A nanobody against a phage tail assembly chaperone

The target is a phage tail assembly chaperone from Weissella, or possibly one domain of it. The binder is a nanobody of 115 residues, numbered sequentially rather than by an antibody scheme.

Target sequence: MNIKVEQLAKKPFEVKGSVKNLKKTYIFQKEMAQMETLTEDNQGIEVFDAMADMIEKLIDYIDTMLHLTDKQREALEDLEQQEVINIAQYIAMKIMGMDDADIKKALSGEEESDEGLVTPEAE

Starting binder: QVQLQESGGGLVQAGGSLRLSCAASGSDVSFYITTWYRQAPGKQREWVATMFVNGFTDYASSVEGRFTLSRDNAKNTVYLQMNSLKPEDTAVYYCNLWQIGRNYWGQGTQVTVSS

Predicted starting complex, target first:
């Protein structure tokens, strides 16, 4: 499948929907969900350590799945946190078999629209 | 926005069964990773089972073979079928819908398993 991340490259990244990539994605999502649960149950320094670990895991997941060069990883680390989150989630949802229209709907939250306007905006 | 309502808890004898429901509104439940957690008094919240967006499921070893996740997209609901219940399964069960940076919880439903 082709995964377009214009912040890192002009050409789409080719990523296989392989069992290997599925397993990496299951592990990533499970770890992220569990780390988020930890931050809700804990206080103080443990919360900050968990947040730093979550950011590191986001970047490592994207790097691993897209096979980034060092230059591309540096560019990824220079993006805003929400942008990194959106990239990681987009990759994960593509690997899980969602199409771009459904991913856009899922990432944008609740929208009230019956007009069928589904053209994604590119940046 | 997204709201979750758990139901199906109650009092049951050991060896019995219950089915918990997690009904979502405000978004499509199939867009999220759905996880059941449970918390007994004085204990940390414990992971029970997860359904991934593609429908794959994973279970804690303590419940594997006894608990089964399923999803009904038409009702926008995820179910936890709990069989062969043990007193150790007594807890408040929480449904969680998760995406990275978006985390939604229900209020919980009490499950009490008597010996």
């Amino acid at each position: 499948m082709n995964i377009k991340v214009e912040q890192l490259a002009k050409k789409p990244f080719e990523v296989k929907g392989s069992v290997k990539n599925l397993k990496k994605t299951y592990i990533f999502q499970k770890e992220m969900a569990q780390m988020e649960t930890l931050t809700e149950d804990n206080q103080g320094i443990e919360v900050f350590d968990a947040m730093a670990d979550m950011i590191e895991k986001l970047i490592d997941y994207i790097d691993t799945m897209l096979h980034l060069t060092d230059k591309q990883r540096e560019a990824l680390e220079d993006l805003e946190q929400q942008e990194v989150i959106n990239i990681a989630q987009y990759i994960a949802m593509k690997i899980m078999g969602m199409d771009d229209a459904d991913i856009k709907k899922a990432l944008s939250g609740e929208e009230e629209s019956d007009e069928g306007l589904v053209t994604p905006e590119a940046e | 926005q997204v709201q979750l309502q758990e139901s199906g808890g109650g009092l049951v004898q050991a060896g019995g069964s219950l089915r918990l429901s997690c009904a979502a509104s405000g978004s499509d439940v199939s867009f999220y990773i759905t996880t059941w957690y449970r918390q007994a008094p004085g204990k940390q919240r414990e992971w029970v089972a997860t359904m991934f967006v593609n429908g794959f499921t994973d279970y804690a070893s303590s419940v594997e073979g006894r608990f089964t996740l399923s999803r009904d997209n038409a009702k926008n609901t995820v179910y936890l079928q709990m069989n062969s219940l043990k007193p150790e399964d007594t807890a408040v069960y929480y449904c969680n819908l998760w995406q990275i940076g978006r985390n939604y919880w229900g209020q919980g439903t009490q499950v009490t398993v008597s010996s």

The site is mostly helical. It includes target Tyr26, Gln29 and Lys30, the acidic Glu36 and Glu40, and nonpolar residues such as Phe28, Ile85, Met93, Met96 and Met98. All structures and outcomes here are computed rather than measured, and each effect comes from comparing predicted interfaces. Every mutant is built on the running best, which is at first the starting binder.

We begin with F52Y in CDR2, where the binder's Phe52 rests against target Tyr26 and Gln29. The sequence containing F52Y is predicted to bind more loosely. Tyr52 still touches Tyr26 and hydrogen bonds to its backbone, but loses Gln29. The added hydroxyl probably displaces the ring, so a new hydrogen bond need not pay for disturbed packing. Phe52 stays.

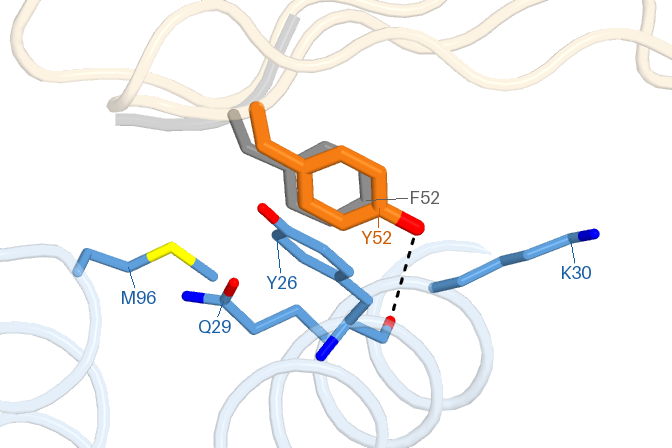
F52Y near target Tyr26, Gln29, Lys30 and Met96, with the old side chain gray, the new one orange and target residues blue. The close-ups each come from a single predicted structure, whose polar contacts are dashed; the description keeps to bonds found in a majority of the models.

F52L puts leucine in place of the same ring beside Tyr26 and Gln29. Set against the running best, this variant is predicted to bind far more weakly. It cannot be placed reliably on the target, so there are no new contacts to read. Leucine is hydrophobic too, but may lack the broad, flat face this spot needs. The edit is dropped.

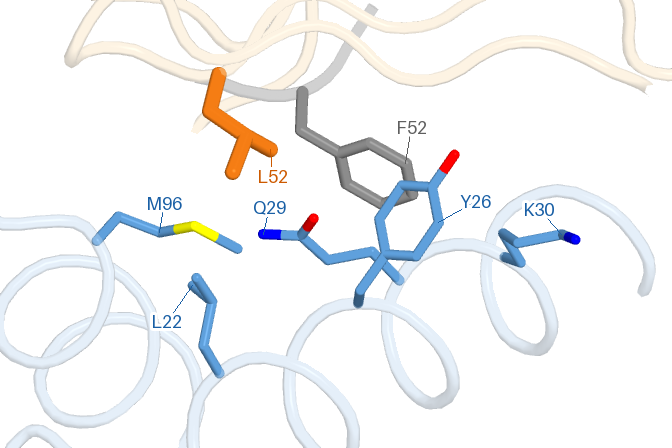
F52L with target Leu22, Tyr26, Gln29, Lys30 and Met96.

N103S shortens a CDR3 residue that hydrogen bonds to target Glu40. In comparison to the running best, the binder carrying N103S shows a gain in predicted affinity. Ser103 only grazes Glu40. Elsewhere, binder Phe52 picks up Lys30 and Met96, while Val53 loses Met96. The local contacts do not explain the gain, though a smaller residue may let the binder settle differently. N103S is carried forward.

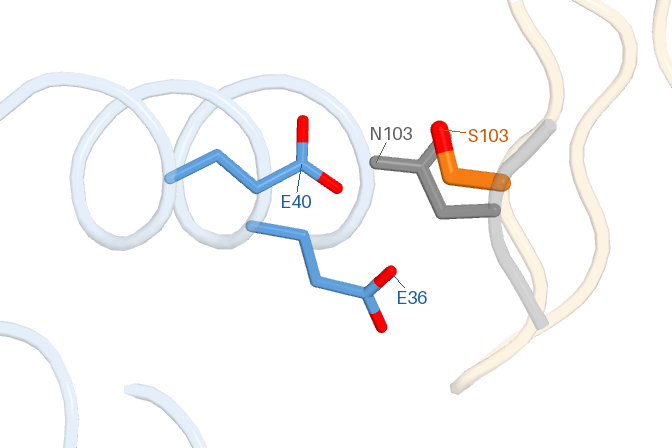
N103S beside target Glu36 and Glu40.

I33T changes a CDR1 isoleucine lying against target Gln29. The binder with I33T is predicted to outbind the running best. Thr33 makes only a faint contact with Gln29, and binder Val53 recovers Met96. A smaller, more polar side chain may be an easier neighbor for the glutamine. I33T joins N103S in the running best.

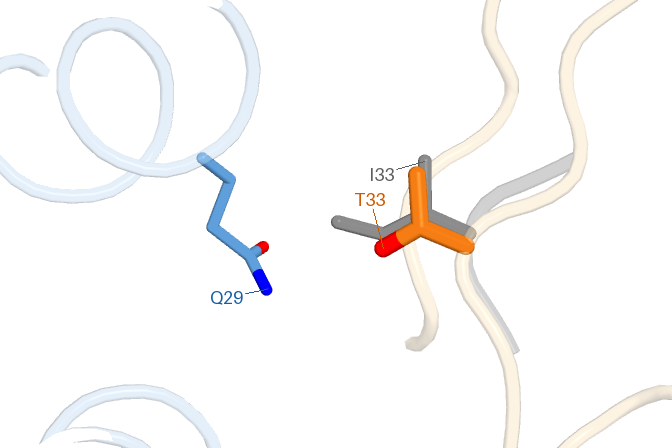
I33T next to target Gln29.

F31H, also in CDR1, replaces a ring that now touches target Lys105 and Ala106. The sequence containing F31H is expected to bind with about the same tightness. His31 keeps both contacts, although binder Arg102 loses its hydrogen bond to the Leu107 backbone. This position seems to tolerate a more polar ring. With no gain, Phe31 is retained.

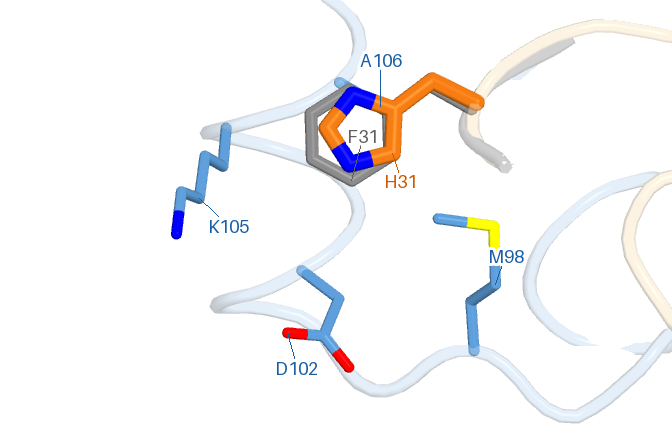
F31H with target Met98, Asp102, Lys105 and Ala106.

Q99E alters a CDR3 glutamine that touches target Gln89 and Met93 and hydrogen bonds to the Ala106 backbone. Against the running best, the variant is modelled as a far weaker binder. Glu99 keeps the packing but loses the hydrogen bond. The two side chains are nearly the same shape, yet an amide can donate to a backbone carbonyl and a carboxylate cannot. That difference, along with the cost of burying a charge, probably explains the loss. Gln99 stays.

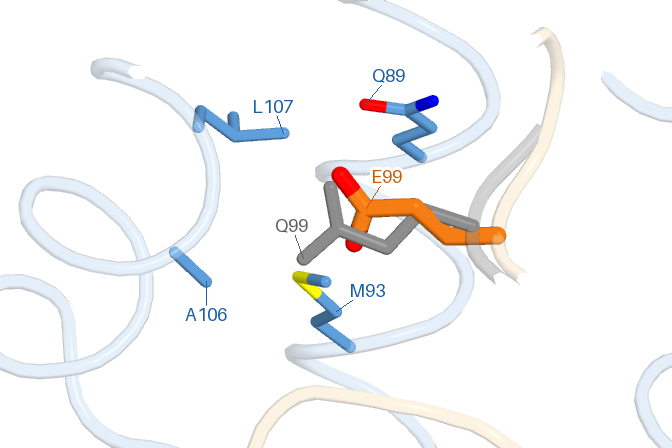
Q99E among target Gln89, Met93, Ala106 and Leu107.

The next mutant combines D28K, F31Y, V53I and W98R. Binder Asp28 has no lasting target contact, Phe31 touches Lys105 and Ala106, and Val53 touches Met96 and Met98. In CDR3, Trp98 lies along target Gln29, Met32, Ala33 and Glu36, with a hydrogen bond to Glu36. Compared with the running best, the binder carrying these edits gains predicted affinity.

Arg98 keeps Ala33, forms salt bridges with Glu36 and Glu40, and hydrogen bonds to Thr37. Tyr31 adds target Met98, Ile53 adds Met93, and Lys28 remains unengaged. Binder Ser103 now hydrogen bonds to Glu40 and Trp105 touches Thr37, while Ile100 loses target Leu58. A positive charge suits the glutamates, and a larger aliphatic group suits the methionines, but no edit is isolated, so the credit belongs to the set. All four are carried forward.

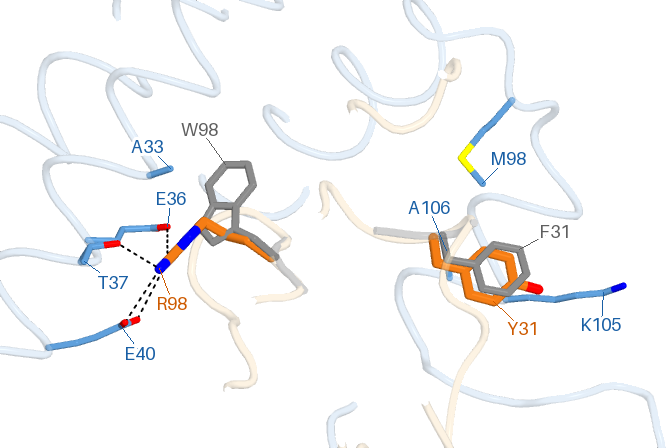
W98R and F31Y with target Ala33, Glu36, Thr37, Glu40, Met98, Lys105 and Ala106.

G26A, Y31F, F56Q and R98P come together. Binder Gly26 makes no regular contact, Tyr31 touches target Met98, Lys105 and Ala106, Phe56 leans on Tyr26, and Arg98 holds Ala33, Thr37 and both glutamates. This binder is predicted to underperform the running best by a wide margin.

Pro98 keeps only Ala33, and the binder shifts on the target. Ala26 stays clear, Phe31 adds Asp102, and Gln56 still meets Tyr26. Despite some new contacts elsewhere, Ile53 and Gln99 both lose Met93, and Gln99 loses its bond to Ala106. Proline removes the charge and constrains the backbone, making it a plausible but unproven cause. None of the edits is kept.

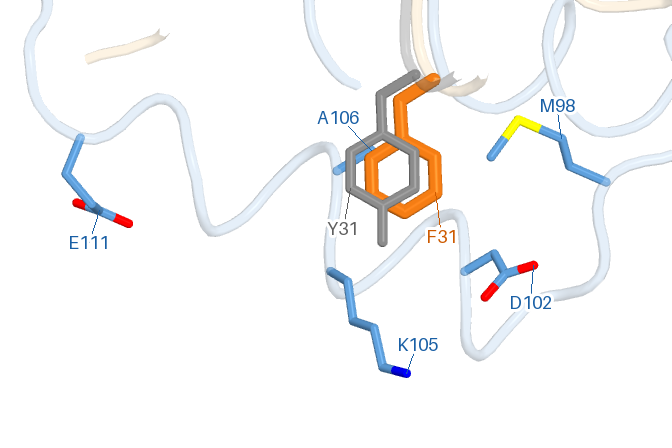
Y31F with target Met98, Asp102, Lys105, Ala106 and Glu111.

Another mutant carries Y31F, I53W, G101N and R102Y. Binder Tyr31 touches target Met98, Lys105 and Ala106, and Ile53 sits among Met93, Met96 and Met98. The Gly101 backbone hydrogen bonds to Glu36, and Arg102 brushes Ala106 and Leu107. The sequence containing these edits is predicted to bind far more loosely, and no dependable arrangement of the complex emerges. Tryptophan may crowd the methionines, or CDR3 may need glycine's flexibility, but these causes cannot be separated. The set is discarded.

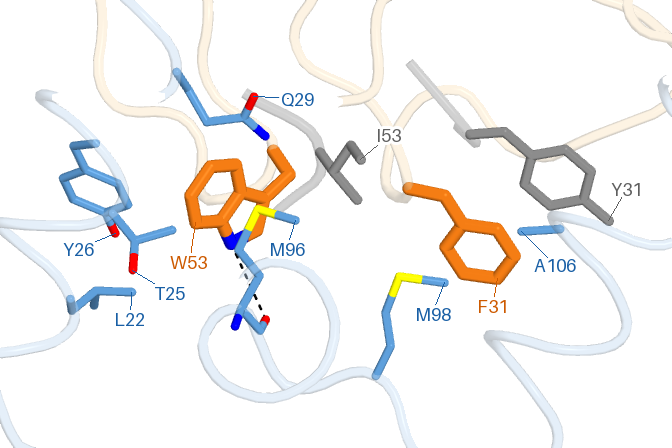
I53W and Y31F with target Leu22, Thr25, Tyr26, Gln29, Met96, Met98 and Ala106.

F52L now returns on the current design, where Phe52 spans target Tyr26, Gln29, Lys30 and Met96. Relative to the running best, the variant is expected to bind more weakly. This time it can be placed, with Leu52 touching only Tyr26 and Met96. Binder Tyr37 gains Thr37 and Ile100 regains target Leu58, apparently without compensating. The penalty is milder than before, perhaps because the rest of the interface has improved. With leucine seemingly too small and tyrosine too long or polar, Phe52 remains.

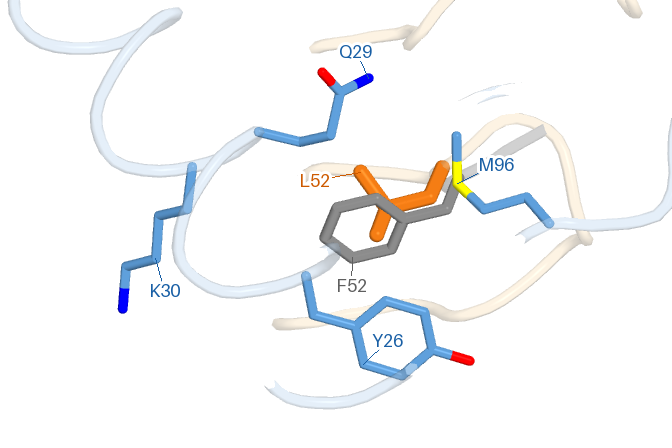
F52L with target Tyr26, Gln29, Lys30 and Met96.

Y104V replaces a CDR3 tyrosine that has no persistent contact with the target. In comparison to the running best, the binder carrying Y104V shows essentially no change in predicted affinity. Val104 is likewise unengaged, which suggests that this side chain contributes little to the interface. The edit is not adopted.

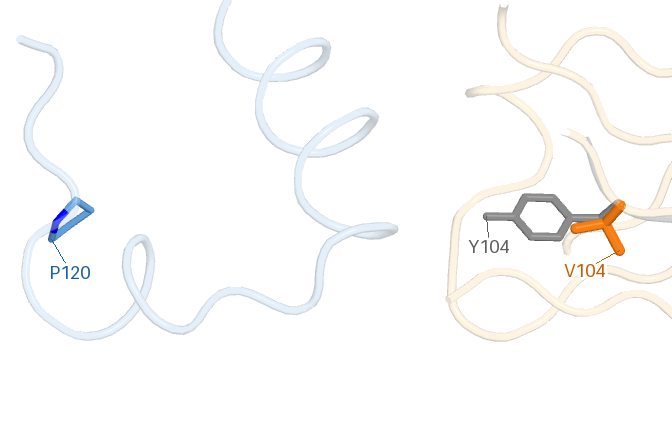
Y104V shown with target Pro120.

I100Y enlarges a CDR3 residue nestled among target Phe28, Ile85, Ala88 and Gln89, with its backbone hydrogen bonded to Gln89. The binder with I100Y is predicted to fall far short of the running best. Tyr100 keeps the backbone bond and Ile85, but otherwise reaches toward target Met32, Glu36, Met54 and Leu58. The binder shifts, with Gln99 losing Gln89 and Trp105 losing Thr37. This largely nonpolar pocket probably fits a compact, branched side chain and cannot take tyrosine without rearrangement. Ile100 stays.

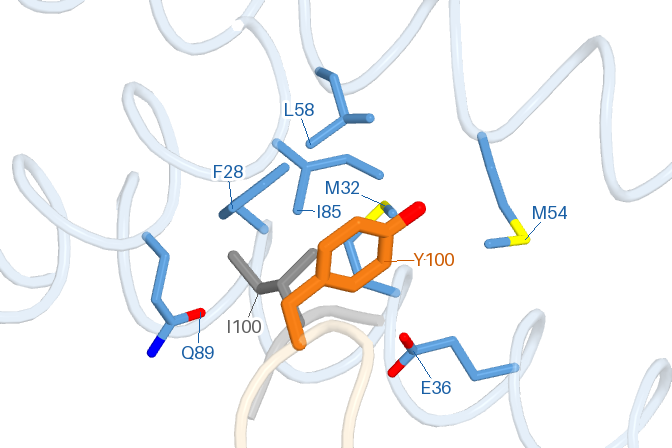
I100Y among target Phe28, Met32, Glu36, Met54, Leu58, Ile85 and Gln89.

S27D adds a charge in CDR1, where Ser27 just grazes target Leu117. The sequence containing S27D is computed to bind about as tightly as the running best. Asp27 lightly brushes Ala106 and Gly109, and binder Trp47 picks up Lys30. Such a peripheral side chain can probably keep its charge in water. Ser27 is retained.

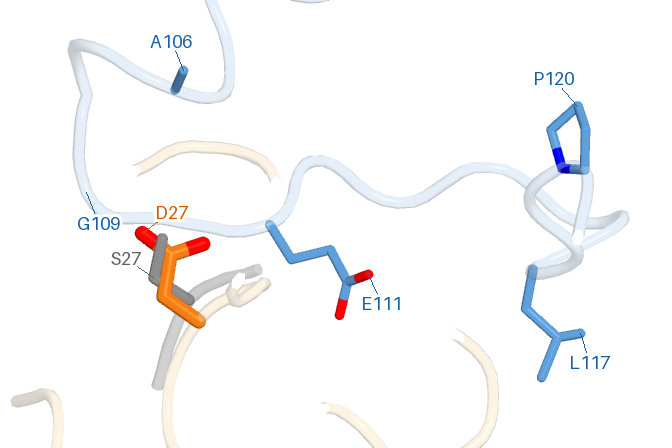
S27D with target Ala106, Gly109, Glu111, Leu117 and Pro120.

Consider Y31L, I53Y, F56R and S103Y together. Binder Tyr31 meets target Met98, Lys105 and Ala106, Ile53 meets the methionine cluster, Phe56 meets Tyr26, and Ser103 hydrogen bonds to Glu40. Versus the running best, this variant is predicted to bind far more weakly.

Leu31 touches only Asp102 and Ala106, while Arg56 stays against Tyr26. Tyr53 keeps the methionines and adds hydrogen bonds to Gln29 and Gln89. Tyr103 lies against Glu36 and Glu40 without the serine's bond. Meanwhile, Phe52 loses Gln29, Arg98 loses its salt bridge to Glu40, and Gln99 loses its bond to Ala106. The bulky newcomers may dislodge established contacts, though no single edit can be blamed. All are dropped.

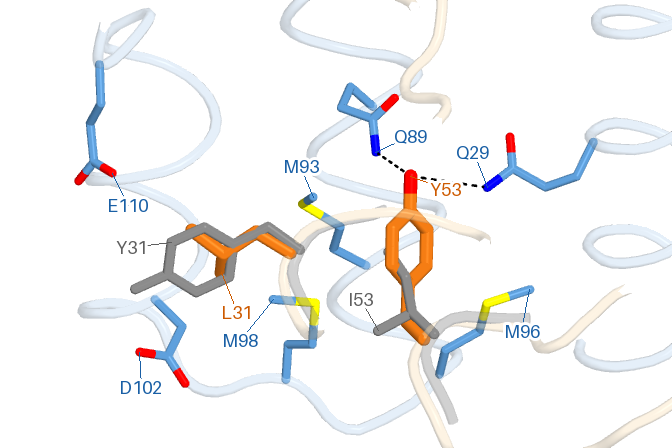
I53Y and Y31L with target Gln29, Gln89, Met93, Met96, Met98, Asp102 and Glu110.

F56T removes a CDR2 ring that leans on target Tyr26. Compared with the running best, the binder carrying F56T has about the same modelled affinity. Thr56 still touches Tyr26 and also hydrogen bonds to it, perhaps offsetting its smaller surface. An aromatic residue thus seems optional here, unlike at position 52. The running best keeps Phe56.

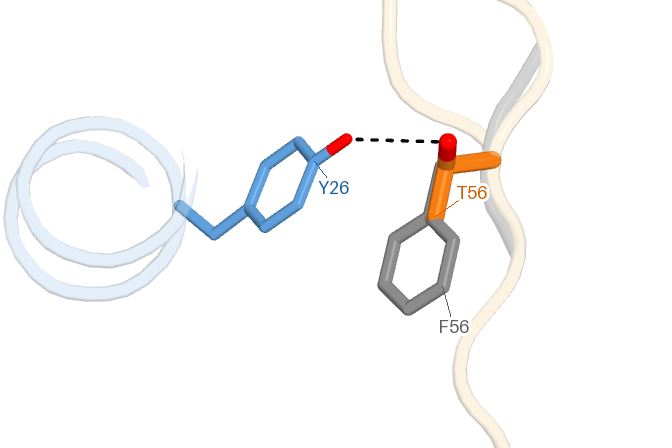
F56T beside target Tyr26.

K28I, I53V, R102S and S103N form another set. Binder Lys28 has no regular partner, Ile53 contacts the methionine cluster, Arg102 skims Ala106 and Leu107, and Ser103 bonds to Glu40. The binder with these edits is predicted to underperform the running best severely, and its position on the target is uncertain. S103N reverses an edit that helped on its own, and I53V trims a side chain that reached Met93. Either may contribute, but so may the loss of two positive charges. The edits are not kept.

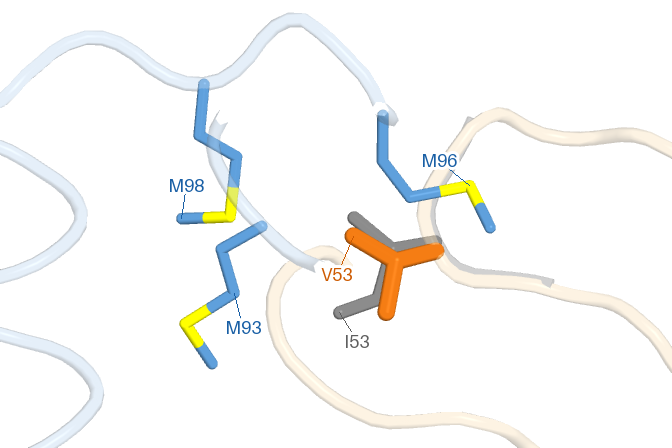
I53V with target Met93, Met96 and Met98, the variant laid onto the earlier design's pose.

The best design overall carries D28K, F31Y, I33T, V53I, W98R and N103S. It is predicted to bind far better than the starting binder, and its interface is modelled with confidence.

Final binder: QVQLQESGGGLVQAGGSLRLSCAASGSKVSYYTTTWYRQAPGKQREWVATMFINGFTDYASSVEGRFTLSRDNAKNTVYLQMNSLKPEDTAVYYCNLRQIGRSYWGQGTQVTVSS

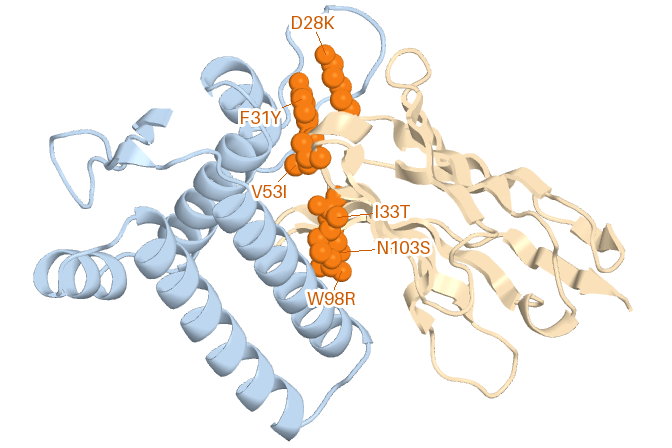
The final complex, with the target pale blue, the binder pale orange and the side chains that differ from the start as orange spheres.

The predictions favor a binder that combines close nonpolar fit with well-placed polar groups. The clearest preferences are phenylalanine at binder position 52 against Tyr26 and Gln29, glutamine at 99 bonding to the Ala106 backbone, and isoleucine at 100 beside Phe28 and Ile85. Small polar residues are favored at 33 and 103. Arginine at 98 facing Glu36 and Glu40, isoleucine at 53 among the methionines, and tyrosine at 31 are supported as a group. Binder Arg45, Asn54 and Asp58 also pair with target Asp41, Tyr26 and Lys30, respectively, but are never varied.

Positions 27, 31, 56 and 104 each tolerate a substitution. The predictions argue against leucine or tyrosine at 52, a negative charge at 99, and tyrosine at 100. Less certainly, they also disfavor proline at 98 and large rings at 53 or 103.